# Side-chain edits in a nanobody designed against a clostridial DUF2262 protein

The target is a DUF2262 domain-containing protein from an unclassified Clostridium, possibly a single domain of it: MLNDLKYFADNTWNQALNIDNKIVEITIQGTKEAPAELYLHLAEKVISDVDNYLYKAQKQLDTWNLAQSCTPQISSFYFGDYGYGNGKDMNGGFTVSFSDSDQHTMHTVKFDMHNIPIGYEMWFA

The starting nanobody is: QVQLQESGGGLVQPGGSLRLSCAASGTRVSQTILGWYRQAPGKERELVASILISGPTAYAESVEGRFTISRDNVKNTLYLQMNSLKPEDTAMYYCRDEVTESWGQGTQVTVSS

Predicted complex (target, then binder):
């Protein structure tokens, strides 16, 4: 499924997919030579079940009362280490990002290596 | 659908600056992956800069530190700020929606020594 990954920047690899008329951006941590095998395997598993993880992310936002329910047409997945807590700690896993229709708010739900949502981040444009 | 219209090209002296614009319709600049490409005569079209849906940017080594890609969600427009221009930057510049693989028509940048 992830057959067209191309090097992007900062030791990451990127591909976009169209799955059931939804655009899914995928970014995977690695080296300049290749995506990291751990995160590539995680990405292949998660993306093969992408609707489930989009649903989990949106359900978690609804549970936290942080966003209106909507089905995103465009989402961005990042597989790799991300900052957790005060920025001293790194956690491995993946994040799912999507925006409201106005593109003024970006929502990011953070999942650990066991596919459990453990964090949230919001950005205003 | 997707339509991309570049503008802002022109003739400039070495060391000068230009700002290219790419007005989009049929897509939202903040909801897709966007790139600027250039093609000099007799050369292959090359990626100059890109911006992901989530915001990260990347640049070709030859332009890093001199060019800046950005987008304006209100105007639905992609930009390329080009500073410290060199004769080797002379090319036709194109914007591209990487998800739909749609291209603009191009705008010419000429840096004359």
């Amino acid at each position: 499924m992830l057959n067209d990954l191309k090097y992007f920047a900062d030791n990451t690899w990127n591909q976009a997919l169209n799955i059931d008329n939804k655009i899914v951006e995928i970014t995977i941590q690695g080296t300049k030579e290749a995506p990291a095998e751990l995160y590539l395997h995680l990405a292949e598993k998660v993306i093969s079940d992408v609707d489930n993880y989009l649903y989990k992310a949106q359900k978690q936002l609804d549970t936290w009362n942080l966003a209106q329910s909507c089905t995103p047409q465009i989402s961005s997945f990042y597989f790799g280490d991300y900052g957790y807590g005060n920025g001293k700690d790194m956690n491995g896993g993946f994040t799912v990002s999507f925006s409201d229709s106005d593109q003024h708010t970006m929502h990011t739900v953070k999942f650990d290596m066991h596919n459990i949502p453990i964090g949230y981040e919001m950005w205003f444009a | 659908q997707v339509q991309l219209q570049e503008s802002g090209g022109g003739l400039v002296q070495p060391g000068g600056s230009l700002r290219l614009s790419c007005a989009a319709s049929g897509t939202r600049v903040s909801q897709t992956i966007l790139g600027w490409y250039r093609q000099a005569p007799g050369k292959e079209r090359e990626l100059v800069a890109s911006i992901l849906i989530s915001g990260p940017t990347a640049y070709a080594e030859s332009v890093e530190g001199r060019f800046t890609i950005s987008r304006d969600n209100v105007k639905n427009t992609l930009y390329l700020q080009m500073n410290s221009l060199k004769p080797e930057d002379t090319a036709m510049y194109y914007c591209r929606d990487e998800v739909t693989e749609s291209w603009g028509q191009g705008t010419q940048v000429t840096v004359s020594s």

The site lies mainly on β-strands. Initially, the binder's CDR2 covers target Phe8, Asn14 and Glu25, while CDR1 reaches Ile74 and CDR3 reaches Ile23. Numbering is sequential along each chain, not by an antibody scheme. All structures and outcomes are predictions, with no measured affinities behind them. Edited residues belong to the binder, and each variant is compared with the best so far, the working design.

Variant 1. Thr32Val, Leu52Pro and Ile53Met alter a threonine without steady contacts, a leucine against target Phe8, Asn14 and Glu25, and an isoleucine against Glu25 and Ile74. The variant ranks lower. No reliable pose emerges; proline may distort CDR2, whose backbone hydrogen-bonds to Glu25 at residue 53.

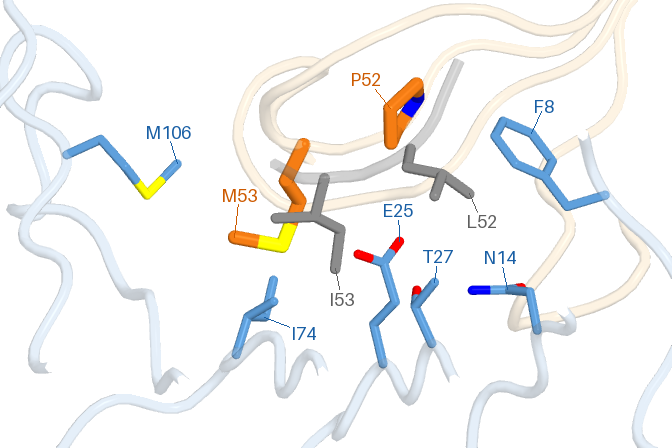
Ile53Met and Leu52Pro overlaid on the earlier pose near Phe8, Glu25 and Ile74, with old side chains gray, new ones orange and target residues blue. In every panel, a dashed line is a polar contact in that particular model; the discussion ignores those that don't recur across predictions.

Variant 2. Ile33Arg, Leu52Arg and Ala58Trp replace residues resting on target Glu25, Phe8 or both. Predicted binding is reduced, and the placement is uncertain. Three bulky side chains may crowd the interface.

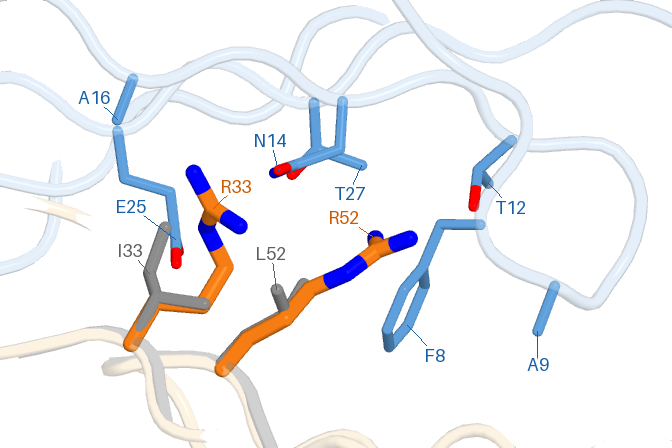
Leu52Arg and Ile33Arg on the earlier pose, near target Phe8, Asn14 and Glu25.

Variant 3. Ser54Arg, Ala58Pro and Val99Pro change contacts with target Glu25 (a hydrogen bond), Phe8 and Ile23, respectively. Together they are predicted to destabilize the complex. With no dependable pose, the lost hydroxyl and the backbone constraints of proline are both plausible causes.

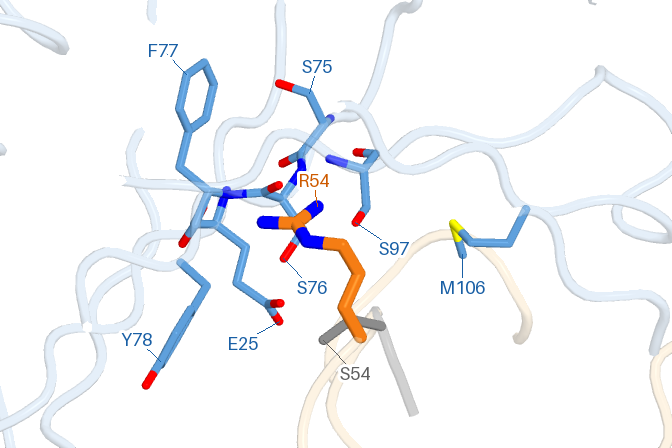
Ser54Arg on the earlier pose, near target Glu25 and Met106.

Variant 4. Ile33Tyr, Ser50Phe and Pro56Asn affect an isoleucine on target Glu25, a serine grazing Phe8 and a proline lying against that ring. This combination ranks worse. Its binding mode is unresolved, and no edit can be singled out.

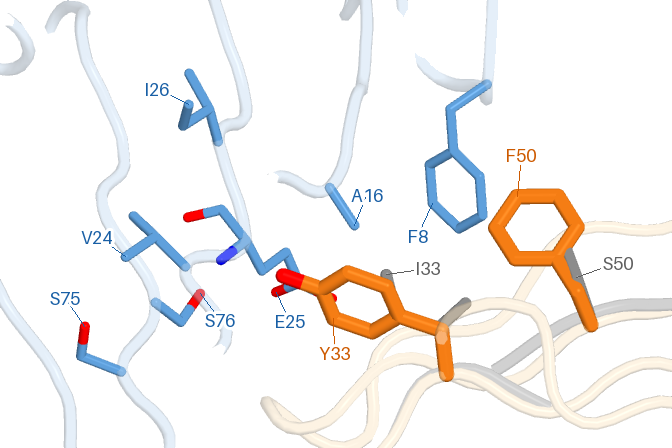
Ile33Tyr and Ser50Phe on the earlier pose, near target Phe8, Ala16 and Glu25.

Variant 5. Ser50Gly alone removes a side chain that only brushes target Phe8. It is expected to reduce affinity, and the pose becomes unreliable. So faint a contact hardly explains this; glycine may loosen the binder's strand.

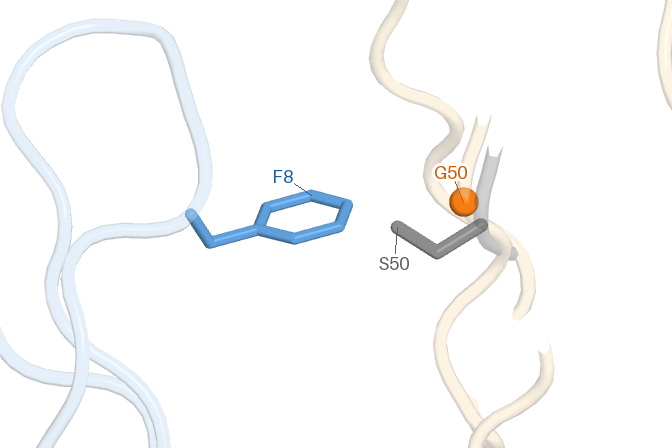
Ser50Gly beside target Phe8.

Variant 6. Ile33Val, Leu52Glu and Thr57Asn change two residues touching target Glu25 and one at the edge of Phe8. The result ranks lower, with no settled placement. Glu52 would put a negative charge beside Glu25, which is probably unfavorable.

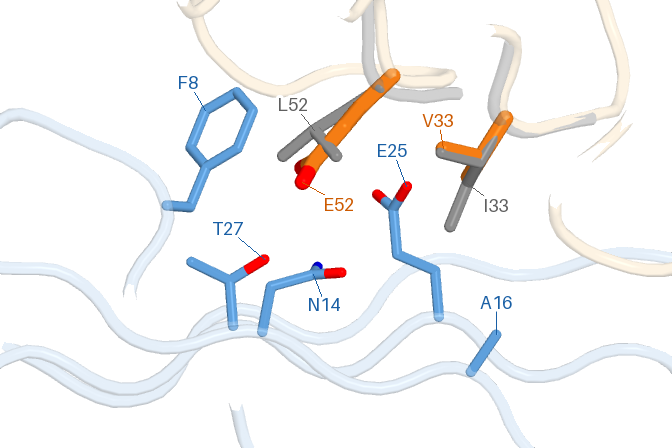
Leu52Glu and Ile33Val on the earlier pose, near target Phe8, Asn14 and Glu25.

Variant 7. Ile33Val and Ile53Val shorten side chains on target Glu25, the latter also on Ile74, while Ser50Glu adds charge near Phe8. Predicted binding is reduced. The model finds no convincing pose, perhaps because nonpolar packing is lost.

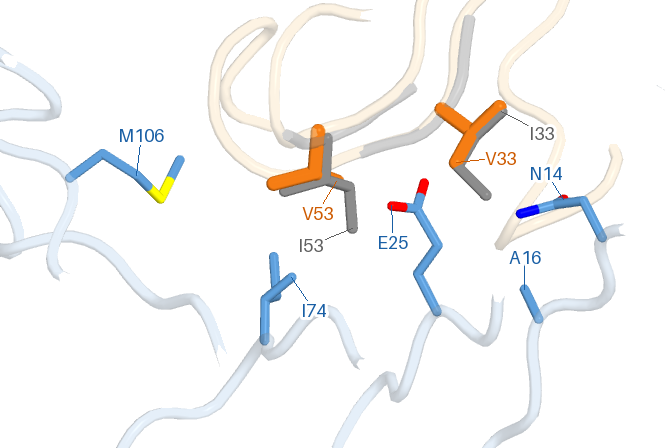
Ile53Val and Ile33Val on the earlier pose, near target Glu25 and Ile74.

Variant 8. Ile33Tyr is made alone, at the position contacting target Glu25. It ranks worse and cannot be placed with confidence. The ring may be too large here, and this edit could account for variant 4 by itself.

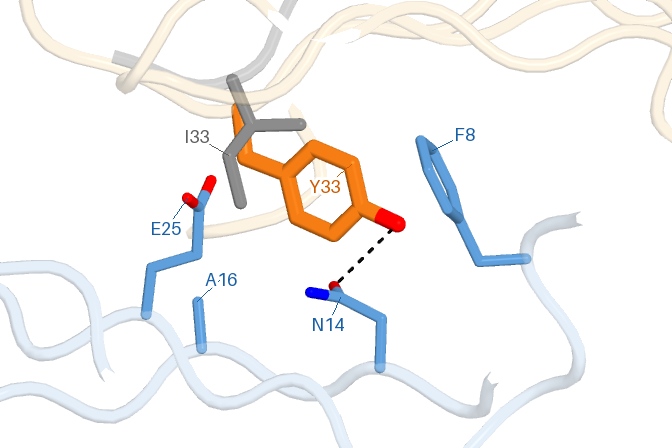
Ile33Tyr near target Asn14, Ala16 and Glu25.

Variant 9. Gln31Arg, Ala58Ser and Val99Ile alter residues against target Ile74, Phe8 and Ile23, respectively. The variant ranks higher and becomes the working design. Those contacts persist, and Ile99 also reaches target Ala16. Its extra carbon may fill that nonpolar patch better, although the edits are not separated.

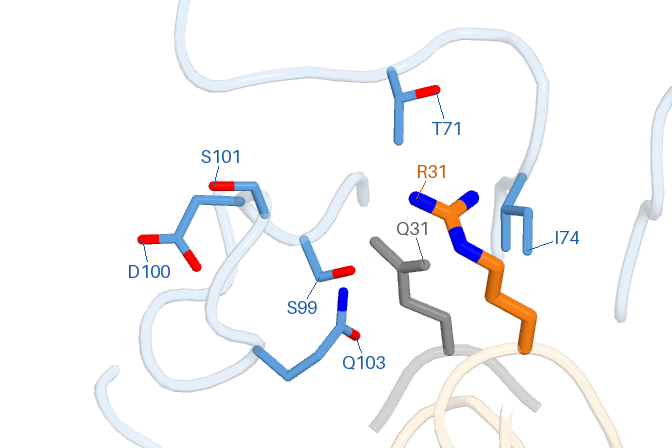
Gln31Arg near target Ile74 and Asp100.

Variant 10. Ile33Leu, Ser54Leu and Ser58Pro replace an isoleucine that now only skims target Asn14, Ala16 and Glu25, a serine hydrogen-bonded to Glu25, and a serine on Phe8. The edits are predicted to destabilize the complex strongly. No trustworthy pose remains; leucine's inability to replace the Ser54 hydroxyl may contribute.

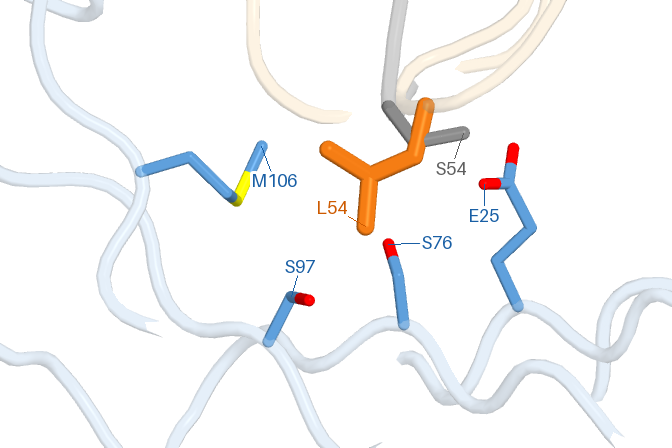
Ser54Leu on the earlier pose, near target Glu25 and Met106.

Variant 11. Ile33Asn, Ser50Trp and Glu101Asp change the light contact near target Asn14 and Ala16, the marginal one with Phe8, and a residue with no steady partner. Predicted binding is greatly improved, and all three are carried forward. Asn33 hydrogen-bonds to target Asn14 and lies against Ala16, while Trp50 spans Lys6, Phe8 and Asn14. Asp101 makes no steady contact.

The pose also shifts. Binder Arg96 forms a salt bridge with target Asp4, although like charges approach too: Arg96 to target Lys6, and binder Glu98 to Asp4. Target Glu25 loses its packing with Leu52 and its hydrogen bonds to the backbone of Ile53 and Ser54. The broad indole and the new amide hydrogen bond probably outweigh these costs.

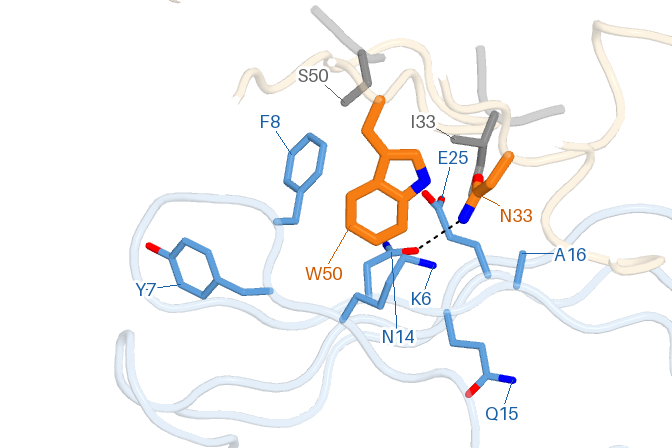
Ile33Asn and Ser50Trp near target Lys6, Phe8, Asn14 and Ala16.

Variant 12. Trp50Ser, Ser58Ala and Asp101Glu restore starting residues in place of the indole over target Lys6, Phe8 and Asn14, a serine now hydrogen-bonded to the Phe8 backbone, and a non-contacting aspartate. The variant ranks far worse. Ser50 hardly reaches Phe8, Ala58 loses the hydrogen bond, Glu101 nears the like-charged target Asp4, and the Arg96 salt bridge disappears. Binder Tyr37 gains a hydrogen bond to Lys6, apparently too little to compensate. Asn33 is retained, so it does not secure the gain alone.

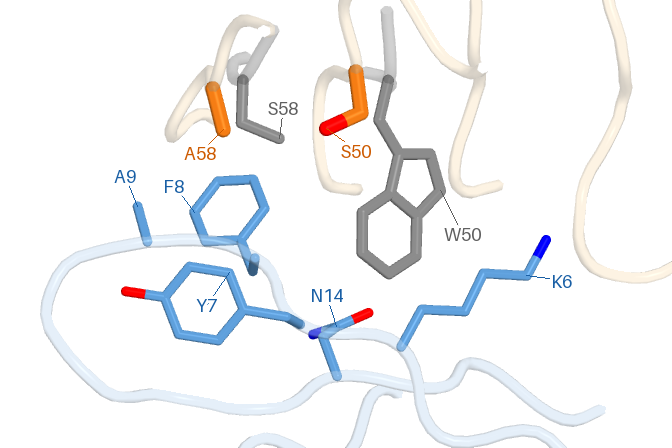
Trp50Ser and Ser58Ala near target Lys6, Phe8 and Asn14.

Variant 13. Leu52Val and Pro56Ala trim residues on target Phe8, and Ser54Pro removes the hydroxyl bonded to Glu25. A large reduction in affinity is expected. The pose is indeterminate, plausibly because CDR2 loses packing and a polar anchor together.

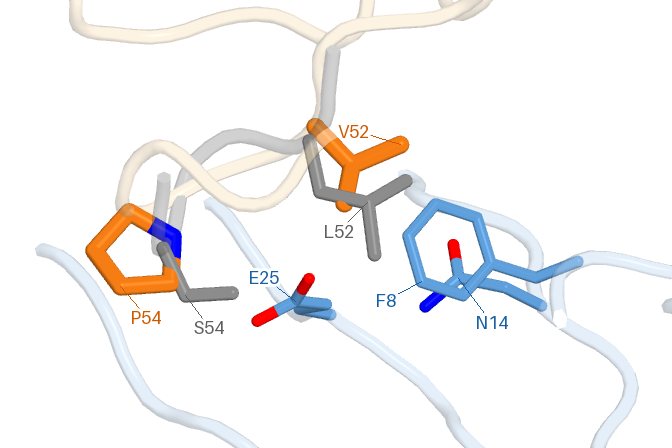
Leu52Val and Ser54Pro on the earlier pose, near target Phe8, Asn14 and Glu25.

Variant 14. Leu52Gly alone deletes the side chain against target Phe8 and Asn14. It ranks much lower, with no credible pose. Leucine's nonpolar bulk appears important, consistent with the lower rank of every other variant edited here.

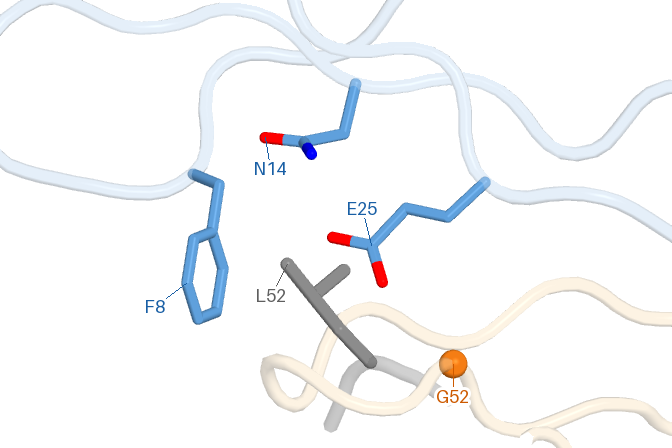
Leu52Gly near target Phe8, Asn14 and Glu25.

Variant 15. Arg31Ser, Trp50Phe and Arg96Tyr change the contact with target Ile74, the indole on Lys6, Phe8 and Asn14, and the salt bridge to Asp4. Predicted binding is essentially unchanged, and the working design stays. Phe50 keeps only Phe8, while Ser31 and Tyr96 make glancing contacts. However, the backbone of Ile53 and Ser54 again hydrogen-bonds to target Glu25, and binder Glu98 bonds to the backbone of target Ala16 and no longer sits close to Asp4. These gains may offset the losses.

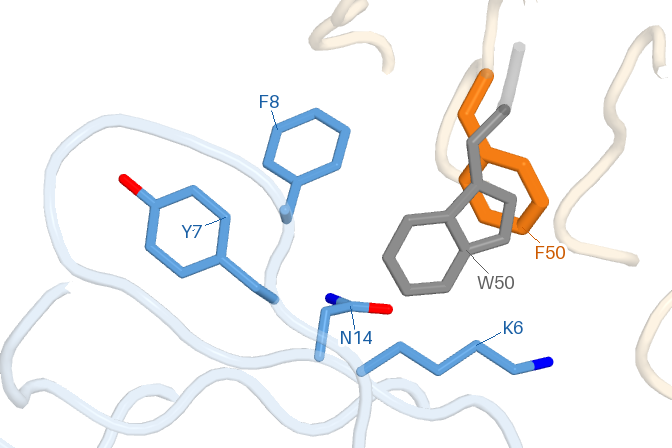
Trp50Phe near target Lys6, Phe8 and Asn14.

Variant 16. Glu98Asp shortens a side chain that forms a salt bridge with target Lys6 while lying near Asp4. The edit is expected to enhance affinity and is kept. Both charge interactions remain, and binder Ser54 regains its backbone hydrogen bond to Glu25. The shorter acid may let the binder settle more favorably, but its own contacts do not explain the gain.

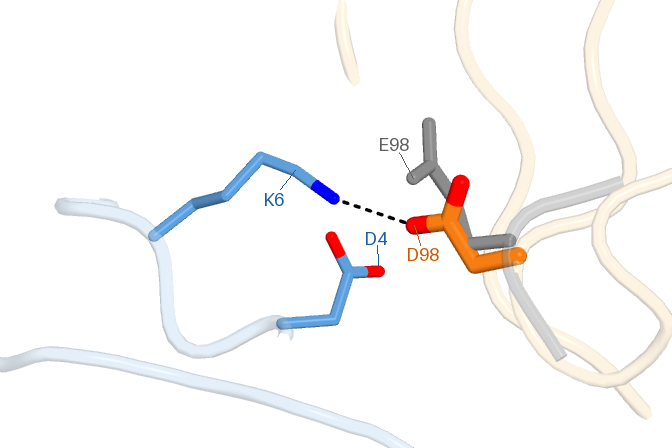
Glu98Asp beside target Asp4 and Lys6.

The best design overall is variant 16: QVQLQESGGGLVQPGGSLRLSCAASGTRVSRTNLGWYRQAPGKERELVAWILISGPTSYAESVEGRFTISRDNVKNTLYLQMNSLKPEDTAMYYCRDDITDSWGQGTQVTVSS

It carries Gln31Arg, Ile33Asn, Ser50Trp, Ala58Ser, Glu98Asp, Val99Ile and Glu101Asp. It ranks far higher than the start, with a confidently predicted interface.

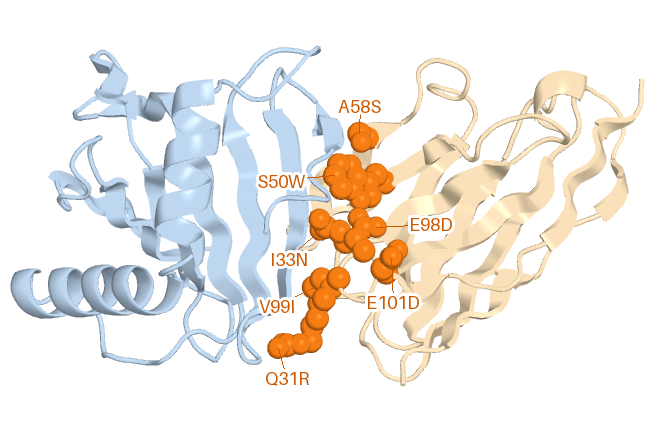
The final complex, target pale blue and binder pale orange, with side chains that differ from the start as orange spheres.

The predictions favor a binder that surrounds target Phe8 with an aromatic residue at position 50, leucine at 52, proline at 56 and a serine at 58 that hydrogen-bonds to the backbone. Compact polar residues suit the neighboring sites: Asn33 for target Asn14, and Ser54 for Glu25. Ile53 covers target Ile74 alongside Arg31, and Ile99 covers Ala16, Leu17, Asn18 and Ile23. At the charged edge, aspartate outranks glutamate at 98 opposite target Lys6, while the bridge from Arg96 to Asp4 appears replaceable.

Single edits argue against glycine at 50 or 52 and tyrosine at 33. Combined edits suggest, less firmly, avoiding charge at 52, loss of the hydroxyl at 54, and new prolines in CDR2.